Side-chain replacements in a minibinder for a Streptomyces regulator

A tryptophan in a proline-rich loop was the most distinctive feature of the site examined on the target, a Streptomyces helix-turn-helix transcriptional regulator. The binder was a helical protein of 69 residues. All structures and effects on binding were computed, and none was measured.

Target sequence: MIPPVQRVWVGCSRPTLGGALVTHQTVGHQRTPDRDGPLADCPDDALVPPGDEPRCPVDITLAALGGRWTPLVLREFLRRGQATYTELSAALPSLSDKVLSDRLAQLTRAGVIERHRIPGWPPRVRYELTGPGRALEPVLRGMWEWGTARRDTSA

Starting binder: SLRRFFSEEDLRIFRAPDISAADMERLVRKMGPEARRLYREFLREGAKRGNSEQETRRQLRDYLEDEYQ

Modelled complex:
Amino acid sequence: MIPPVQRVWVGCSRPTLGGALVTHQTVGHQRTPDRDGPLADCPDDALVPPGDEPRCPVDITLAALGGRWTPLVLREFLRRGQATYTELSAALPSLSDKVLSDRLAQLTRAGVIERHRIPGWPPRVRYELTGPGRALEPVLRGMWEWGTARRDTSA
Amino acid sequence: SLRRFFSEEDLRIFRAPDISAADMERLVRKMGPEARRLYREFLREGAKRGNSEQETRRQLRDYLEDEYQ
């Protein structure tokens, strides 16, 4: 289940002056919404050597979306709902076949898209965006908004 | 991915709008016996439905592209 989106947390800057001294939740004046911000569930053991250590929720998102081209492939699915490999290749001609294949496998492993054989003749194989996959739209939008702001001020 | 079987030139031929019978046979032979069997099956099923062999080759190409991603 995707948690409710940020009504509770709107970091206006970390006005905290030290751990328990943090008094600033500048928006969402709910009673003590505490430090529920990003990475709250990422304990220090996320810094241990590689292996079978527990994963921060952000690591789960990165496993689904990581890689420079993966957001572009997801965006095609957000636009279309479903697509064949051939349609994606035509829509993203700068991606090599290996990159596109690898990203489709990545998104499939993460449950963002599903591969379906469509009954009938000729046989067809399509990828379809899942409910969890559709829920990534606000994440992609946030990435776009942040990057746009940085590009416009840096250039 | 198809790059396990095909050179860059093979891929260009495979993706051409109207792949010839000779080229399709050569390319499916490079993919192995299962692809050759699929080609025969697609030709048989296409003929049953009145499809031209060229239509059938395009259908097989699209299927193989999507299957072997």

In the starting model, the binder's third helix lay against target Trp121, while its fourth helix and tail ran past Tyr85, Thr86 and the strands bearing Arg115 and Val125. Below, residues numbered up to 69 belong to the binder, and all higher numbers to the target.

The first variant combined p.Glu45Lys and p.Tyr63Pro. Glu45 had rested on target Trp121, while Tyr63 had hydrogen-bonded to Arg117 and packed against Pro123 and Val125. The variant was predicted to perform far worse than the starting design. No reliable binding arrangement emerged. Proline may have disrupted the fourth helix, although the charge reversal could also have contributed.

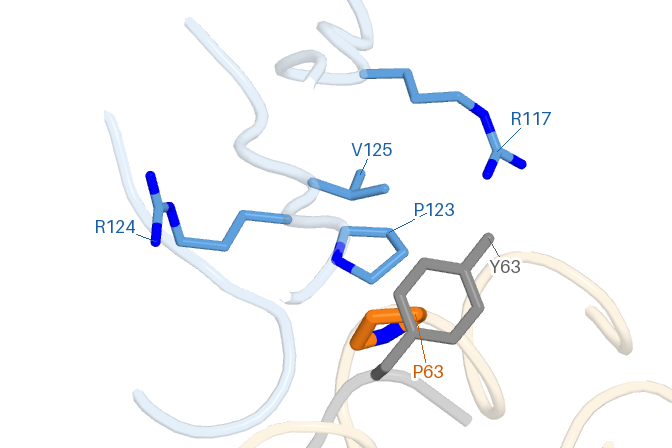
Binder p.Tyr63Pro near target Arg117, Pro123 and Val125, with the old side chain gray, the new one orange and target residues blue. Throughout, dashed lines are the polar contacts of just the one model drawn; some don't hold up in repeat predictions, and the text doesn't count them.

Next, p.Phe42Met, p.Arg49Tyr and p.Gln69Leu were made together. Phe42 and Arg49 had contacted Trp121, Phe42 also Pro123, and Gln69 had touched Tyr85 and bonded through its backbone to Ser101. There was reason to expect weaker binding. The complex could not be modelled with confidence, leaving the individual effects unresolved.

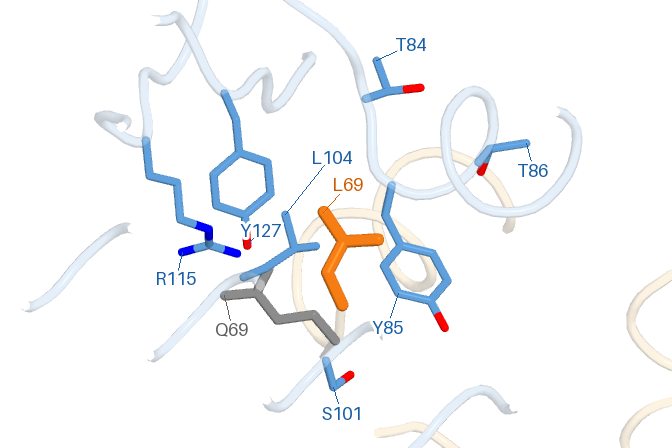
Binder p.Gln69Leu, superimposed on the earlier design's pose, near target Tyr85, Ser101 and Tyr127.

Another variant paired p.Ile13Val with p.Glu67Leu. Ile13 had no persistent target contact, whereas Glu67, in the fourth helix, had formed a salt bridge and a backbone hydrogen bond with Arg115. Predicted affinity increased, and both replacements were kept. Leu67 preserved the backbone bond and packed against Val125, while Tyr63 gained contact with Arg124. A nonpolar side chain may have suited this strand surface better than a charge that is costly to strip of water, though its effect was not isolated.

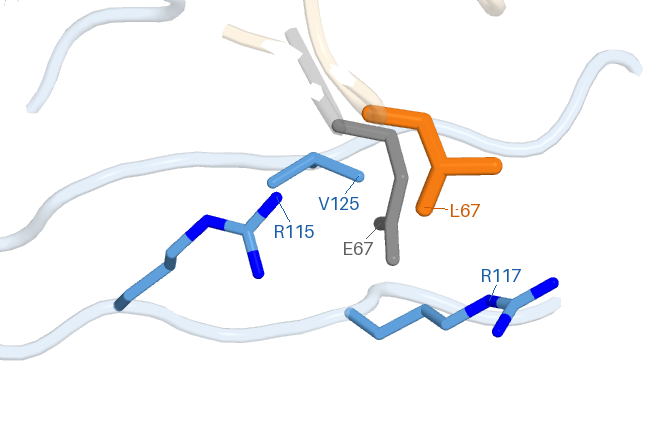
Binder p.Glu67Leu beside target Arg115, Arg117 and Val125.

The replacements p.Leu11Met, p.Glu65Met and p.Gln69His followed. Leu11 had grazed Asp97, Glu65 had lain on Tyr85 close to the like-charged Asp97, and Gln69 had also contacted Tyr85. The computed consequence was strengthened binding, and all three were carried forward. Met11 still only grazed Asp97, Met65 and His69 both packed on Tyr85, and the His69 backbone bonded to Tyr127. Elsewhere, Arg15 gained a hydrogen bond to Ser89, Asp66 packed on Thr84, and Arg3 lost its salt bridge with Asp97. Relief of charge repulsion and a better-seated tail were both plausible explanations.

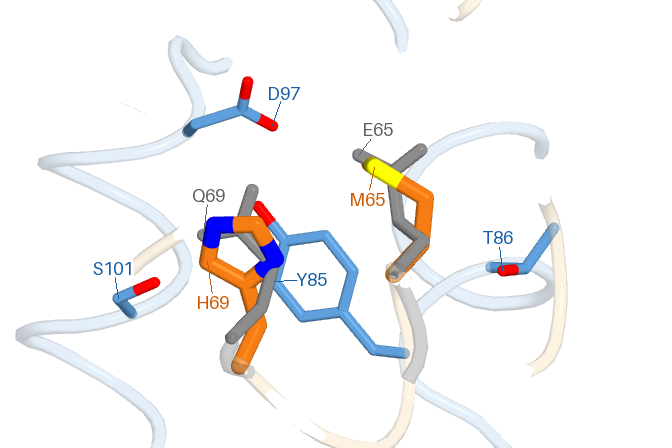
Binder p.Gln69His and p.Glu65Met near target Tyr85, Asp97 and Ser101.

In the fourth helix, p.Asp62Glu lengthened a residue that had packed against Thr86 and bonded to it through the backbone. Computationally, this variant bound comparably to the best design so far, and it was not adopted. Glu62 kept the packing without the hydrogen bond, suggesting that the bond was dispensable.

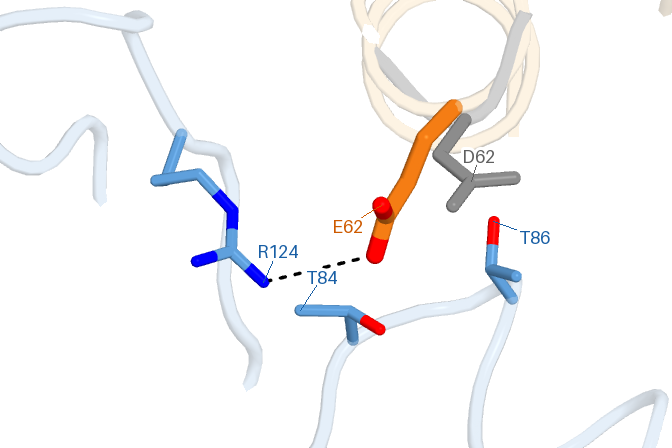
Binder p.Asp62Glu near target Thr84, Thr86 and Arg124.

The replacement p.Phe42Met was then tested alone, removing the ring that had lain against Trp121 and Pro123. Its predicted effect on complex formation was a loss. Methionine reached both residues, and Tyr63 and Asp66 gained contact with Val125. A flexible chain probably matched the tryptophan and proline rings less well than a flat, rigid aromatic group.

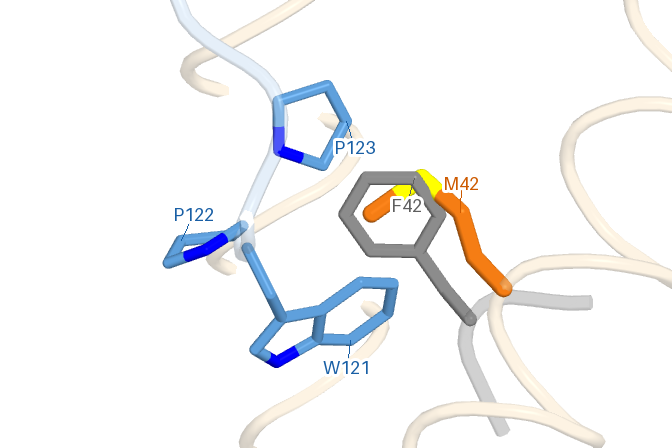
Binder p.Phe42Met against target Trp121, Pro122 and Pro123.

At the binder's tail, p.His69Ala shortened the residue that had packed on Tyr85 and bonded through its backbone to Tyr127. In the model, it performed far worse than the best design so far. Alanine still touched Tyr85, but the Tyr127 bond disappeared, and Asp66 lost its Thr84 packing and a hydrogen bond to Thr86. The histidine ring thus appeared to help position the neighbouring stretch of binder.

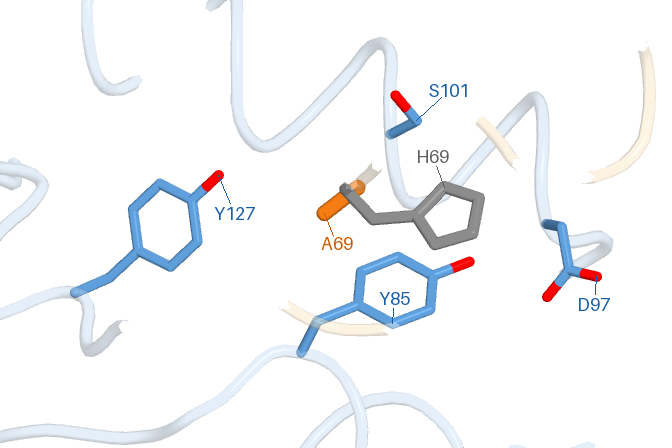
Binder p.His69Ala near target Tyr85, Ser101 and Tyr127.

A further variant joined p.Gln59Ala with p.Leu67His. Gln59 had contacted Pro122, and the steady contact of Leu67 in this design was its backbone bond to Arg115. Binding was expected to be much weaker. Ala59 still reached Pro122, but His67 only brushed Arg115. The lost backbone bond may have mattered, as may the smaller side chain at position 59.

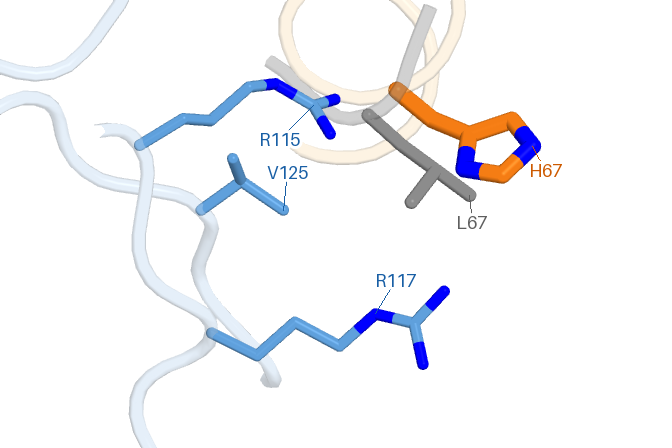
Binder p.Leu67His beside target Arg115, Arg117 and Val125.

The pair p.Asp66Asn and p.Leu67Glu altered adjacent residues, both of which had bonded to Arg115 through their backbones. Asp66 had also packed on Thr84 and hydrogen-bonded to the Thr86 side chain and the backbone of Tyr85 and Thr86. Modelled affinity decreased sharply. Asn66 kept the bonds to the target backbone and packed on Tyr85, but lost the other contacts. Glu67 formed salt bridges with Arg115 and Arg117 in place of its backbone bond, and His69 left Tyr127 and touched Ser101. The new charge pairs apparently could not offset the disturbed hydrogen-bond network.

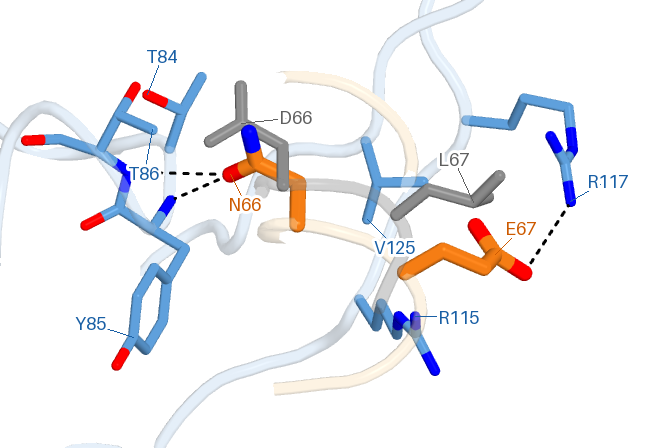
Binder p.Asp66Asn and p.Leu67Glu near target Tyr85, Thr86, Arg115 and Arg117.

In the third helix, p.Phe42Gln and p.Arg49His replaced residues that had both lain on Trp121, with Phe42 also covering Pro123. The predicted consequence was greatly weakened binding. No dependable complex was obtained. Polar glutamine was plausibly a poor partner for these rings, but the two replacements were not separated here.

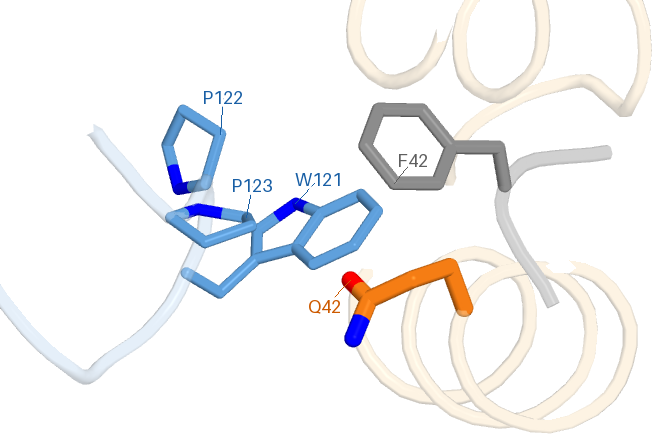
Binder p.Phe42Gln near target Trp121, Pro122 and Pro123.

The combination of p.Asp62Thr and p.Leu67Trp changed the residues whose backbones had bonded to Thr86 and Arg115, respectively. Computationally, it bound unfavorably compared with the best design so far. Thr62 kept only its packing on Thr86, which Met65 now touched too. Trp67 retained the backbone bond and spread over Arg117 and Val125. The added contacts did not explain the decline, although a bulky indole or a β-branched threonine within the helix could have introduced strain.

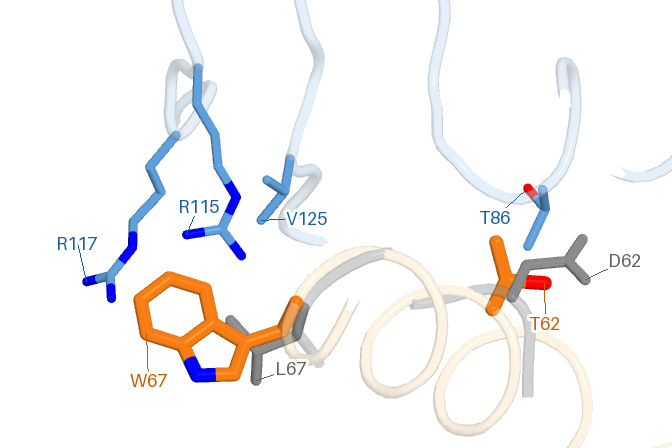
Binder p.Leu67Trp and p.Asp62Thr near target Thr86, Arg115, Arg117 and Val125.

The single replacement p.Gln59Ile altered the fourth-helix residue resting on Pro122. For complex formation, the calculation indicated a loss. Isoleucine contacted both Trp121 and Pro122, Asn51 gained a hydrogen bond to Trp121, and Asp66 reached Val125. These contacts offered no explanation, and showed that more packing need not improve a prediction.

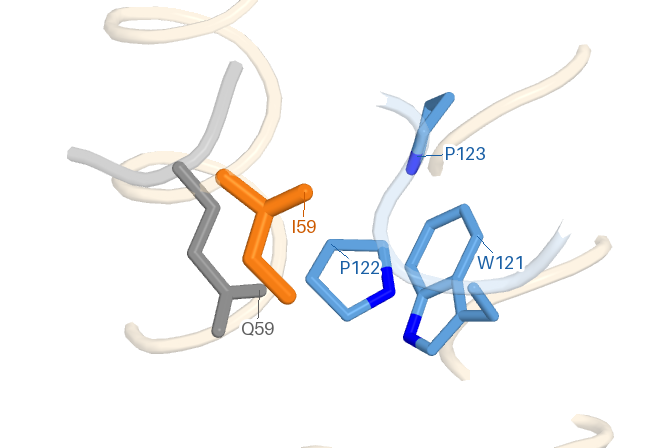
Binder p.Gln59Ile against target Trp121, Pro122 and Pro123.

In the binder's N-terminal loop, p.Arg3His replaced an arginine that no longer had a steady target contact. The variant was predicted to perform better and became the best design so far. His3 both packed against Asp97 and hydrogen-bonded to it. The shorter, less flexible side chain probably held this contact more consistently than arginine had.

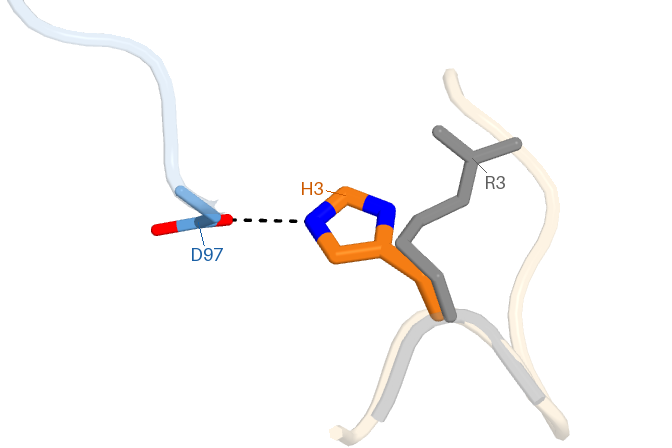
Binder p.Arg3His beside target Asp97.

Two third-helix replacements, p.Glu34Asp and p.Arg49His, came next. Glu34 had made no lasting contact with the target, and Arg49 had lain on Trp121. Binding was expected to be neither stronger nor weaker, and the pair was not retained. Asp34 stayed out of contact, while His49 maintained the packing. This tolerance suggested that p.Phe42Gln had been the more damaging partner of p.Arg49His earlier.

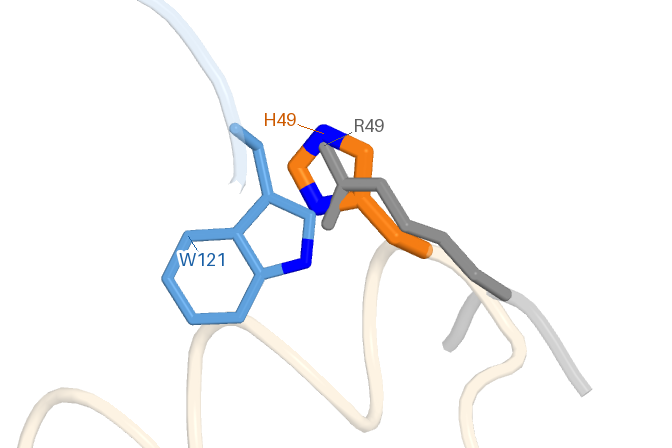
Binder p.Arg49His against target Trp121.

The replacements p.His3Arg and p.His69Gln restored two starting residues. His3 had engaged Asp97, and His69 had engaged Tyr85 and Tyr127. Predicted affinity fell steeply. Arg3 merely grazed Lys98, and Gln69 stayed on Tyr85 but bonded through its backbone to Ser101 instead of Tyr127. Asp66 exchanged Thr84 for Val125. The result was consistent with the earlier single replacements, which had favored histidine at each position.

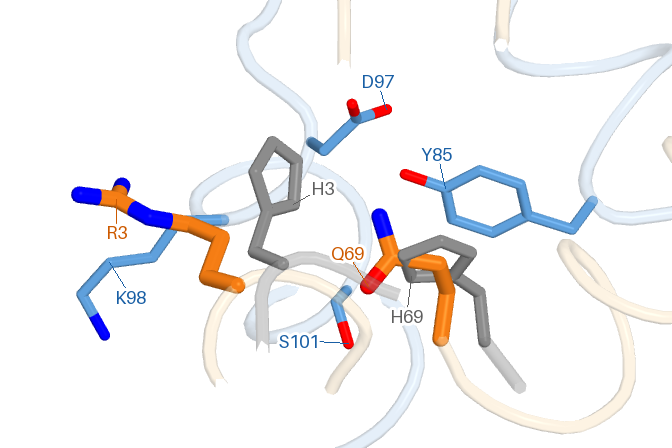
Binder p.His69Gln and p.His3Arg near target Tyr85, Asp97, Lys98 and Ser101.

Another variant combined p.His69Gln with p.Glu45Arg, changing the tail's contact with Tyr85 and Tyr127 and the glutamate resting on Trp121. The modelled consequence was weakened binding. Gln69 kept both contacts and added a hydrogen bond to Tyr85, but Arg45 only skimmed Trp121 and Pro122. Phe42 lost Trp121 and Pro123, Leu38 moved onto Trp121, and His3 gave up its Asp97 bond for contacts with Lys98. A shifted third helix may have been responsible, although neither replacement was isolated.

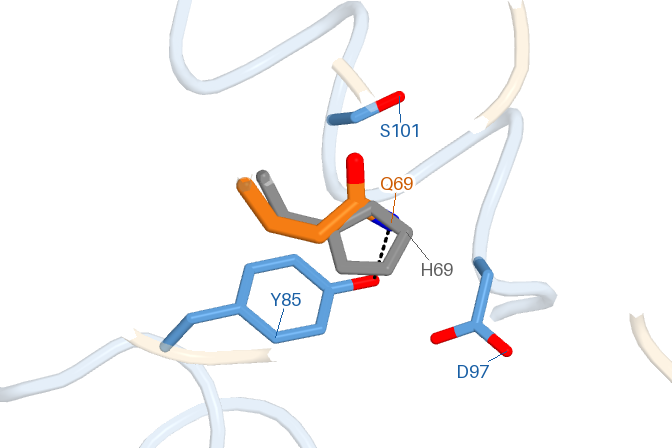
Binder p.His69Gln near target Tyr85, Asp97 and Ser101.

The best design overall carried p.Arg3His, p.Leu11Met, p.Ile13Val, p.Glu65Met, p.Glu67Leu and p.Gln69His. It was predicted to bind far better than the starting design, with a confidently modelled interface.

Final binder: SLHRFFSEEDMRVFRAPDISAADMERLVRKMGPEARRLYREFLREGAKRGNSEQETRRQLRDYLMDLYH

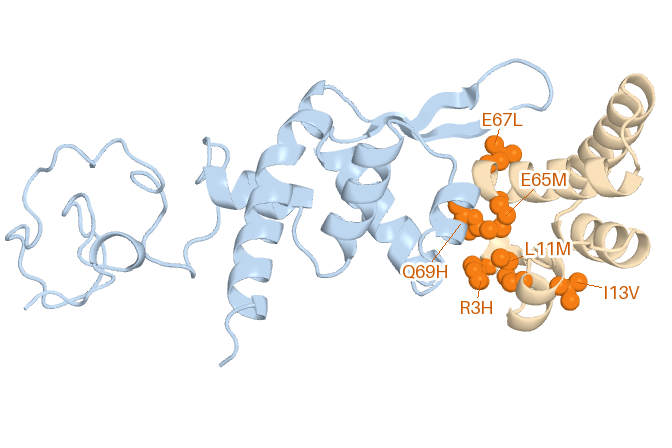
The final complex, with the target pale blue, the binder pale orange and side chains that differ from the start as orange spheres.

Overall, the predictions favored an aromatic ring at binder position 42 against target Trp121 and Pro123, with Glu45, Gln59 and Tyr63 retained around that loop. Along the fourth helix and tail, they favored Asp66 bonding to Tyr85 and Thr86, and histidine at position 69 against Tyr85. Uncharged methionine at 65 and medium-sized, nonpolar leucine at 67 were also preferred, although only tested alongside other replacements. Target Asp97 was best served by histidine at position 3, with Arg15 keeping its salt bridge. Positions 49 and 62 tolerated histidine and glutamate, respectively. The predictions argued against methionine at 42, isoleucine at 59 and alanine at 69, and, less directly, against glutamine at 42, a positive charge at 45, proline at 63, asparagine at 66, and charged or ring-bearing side chains at 67.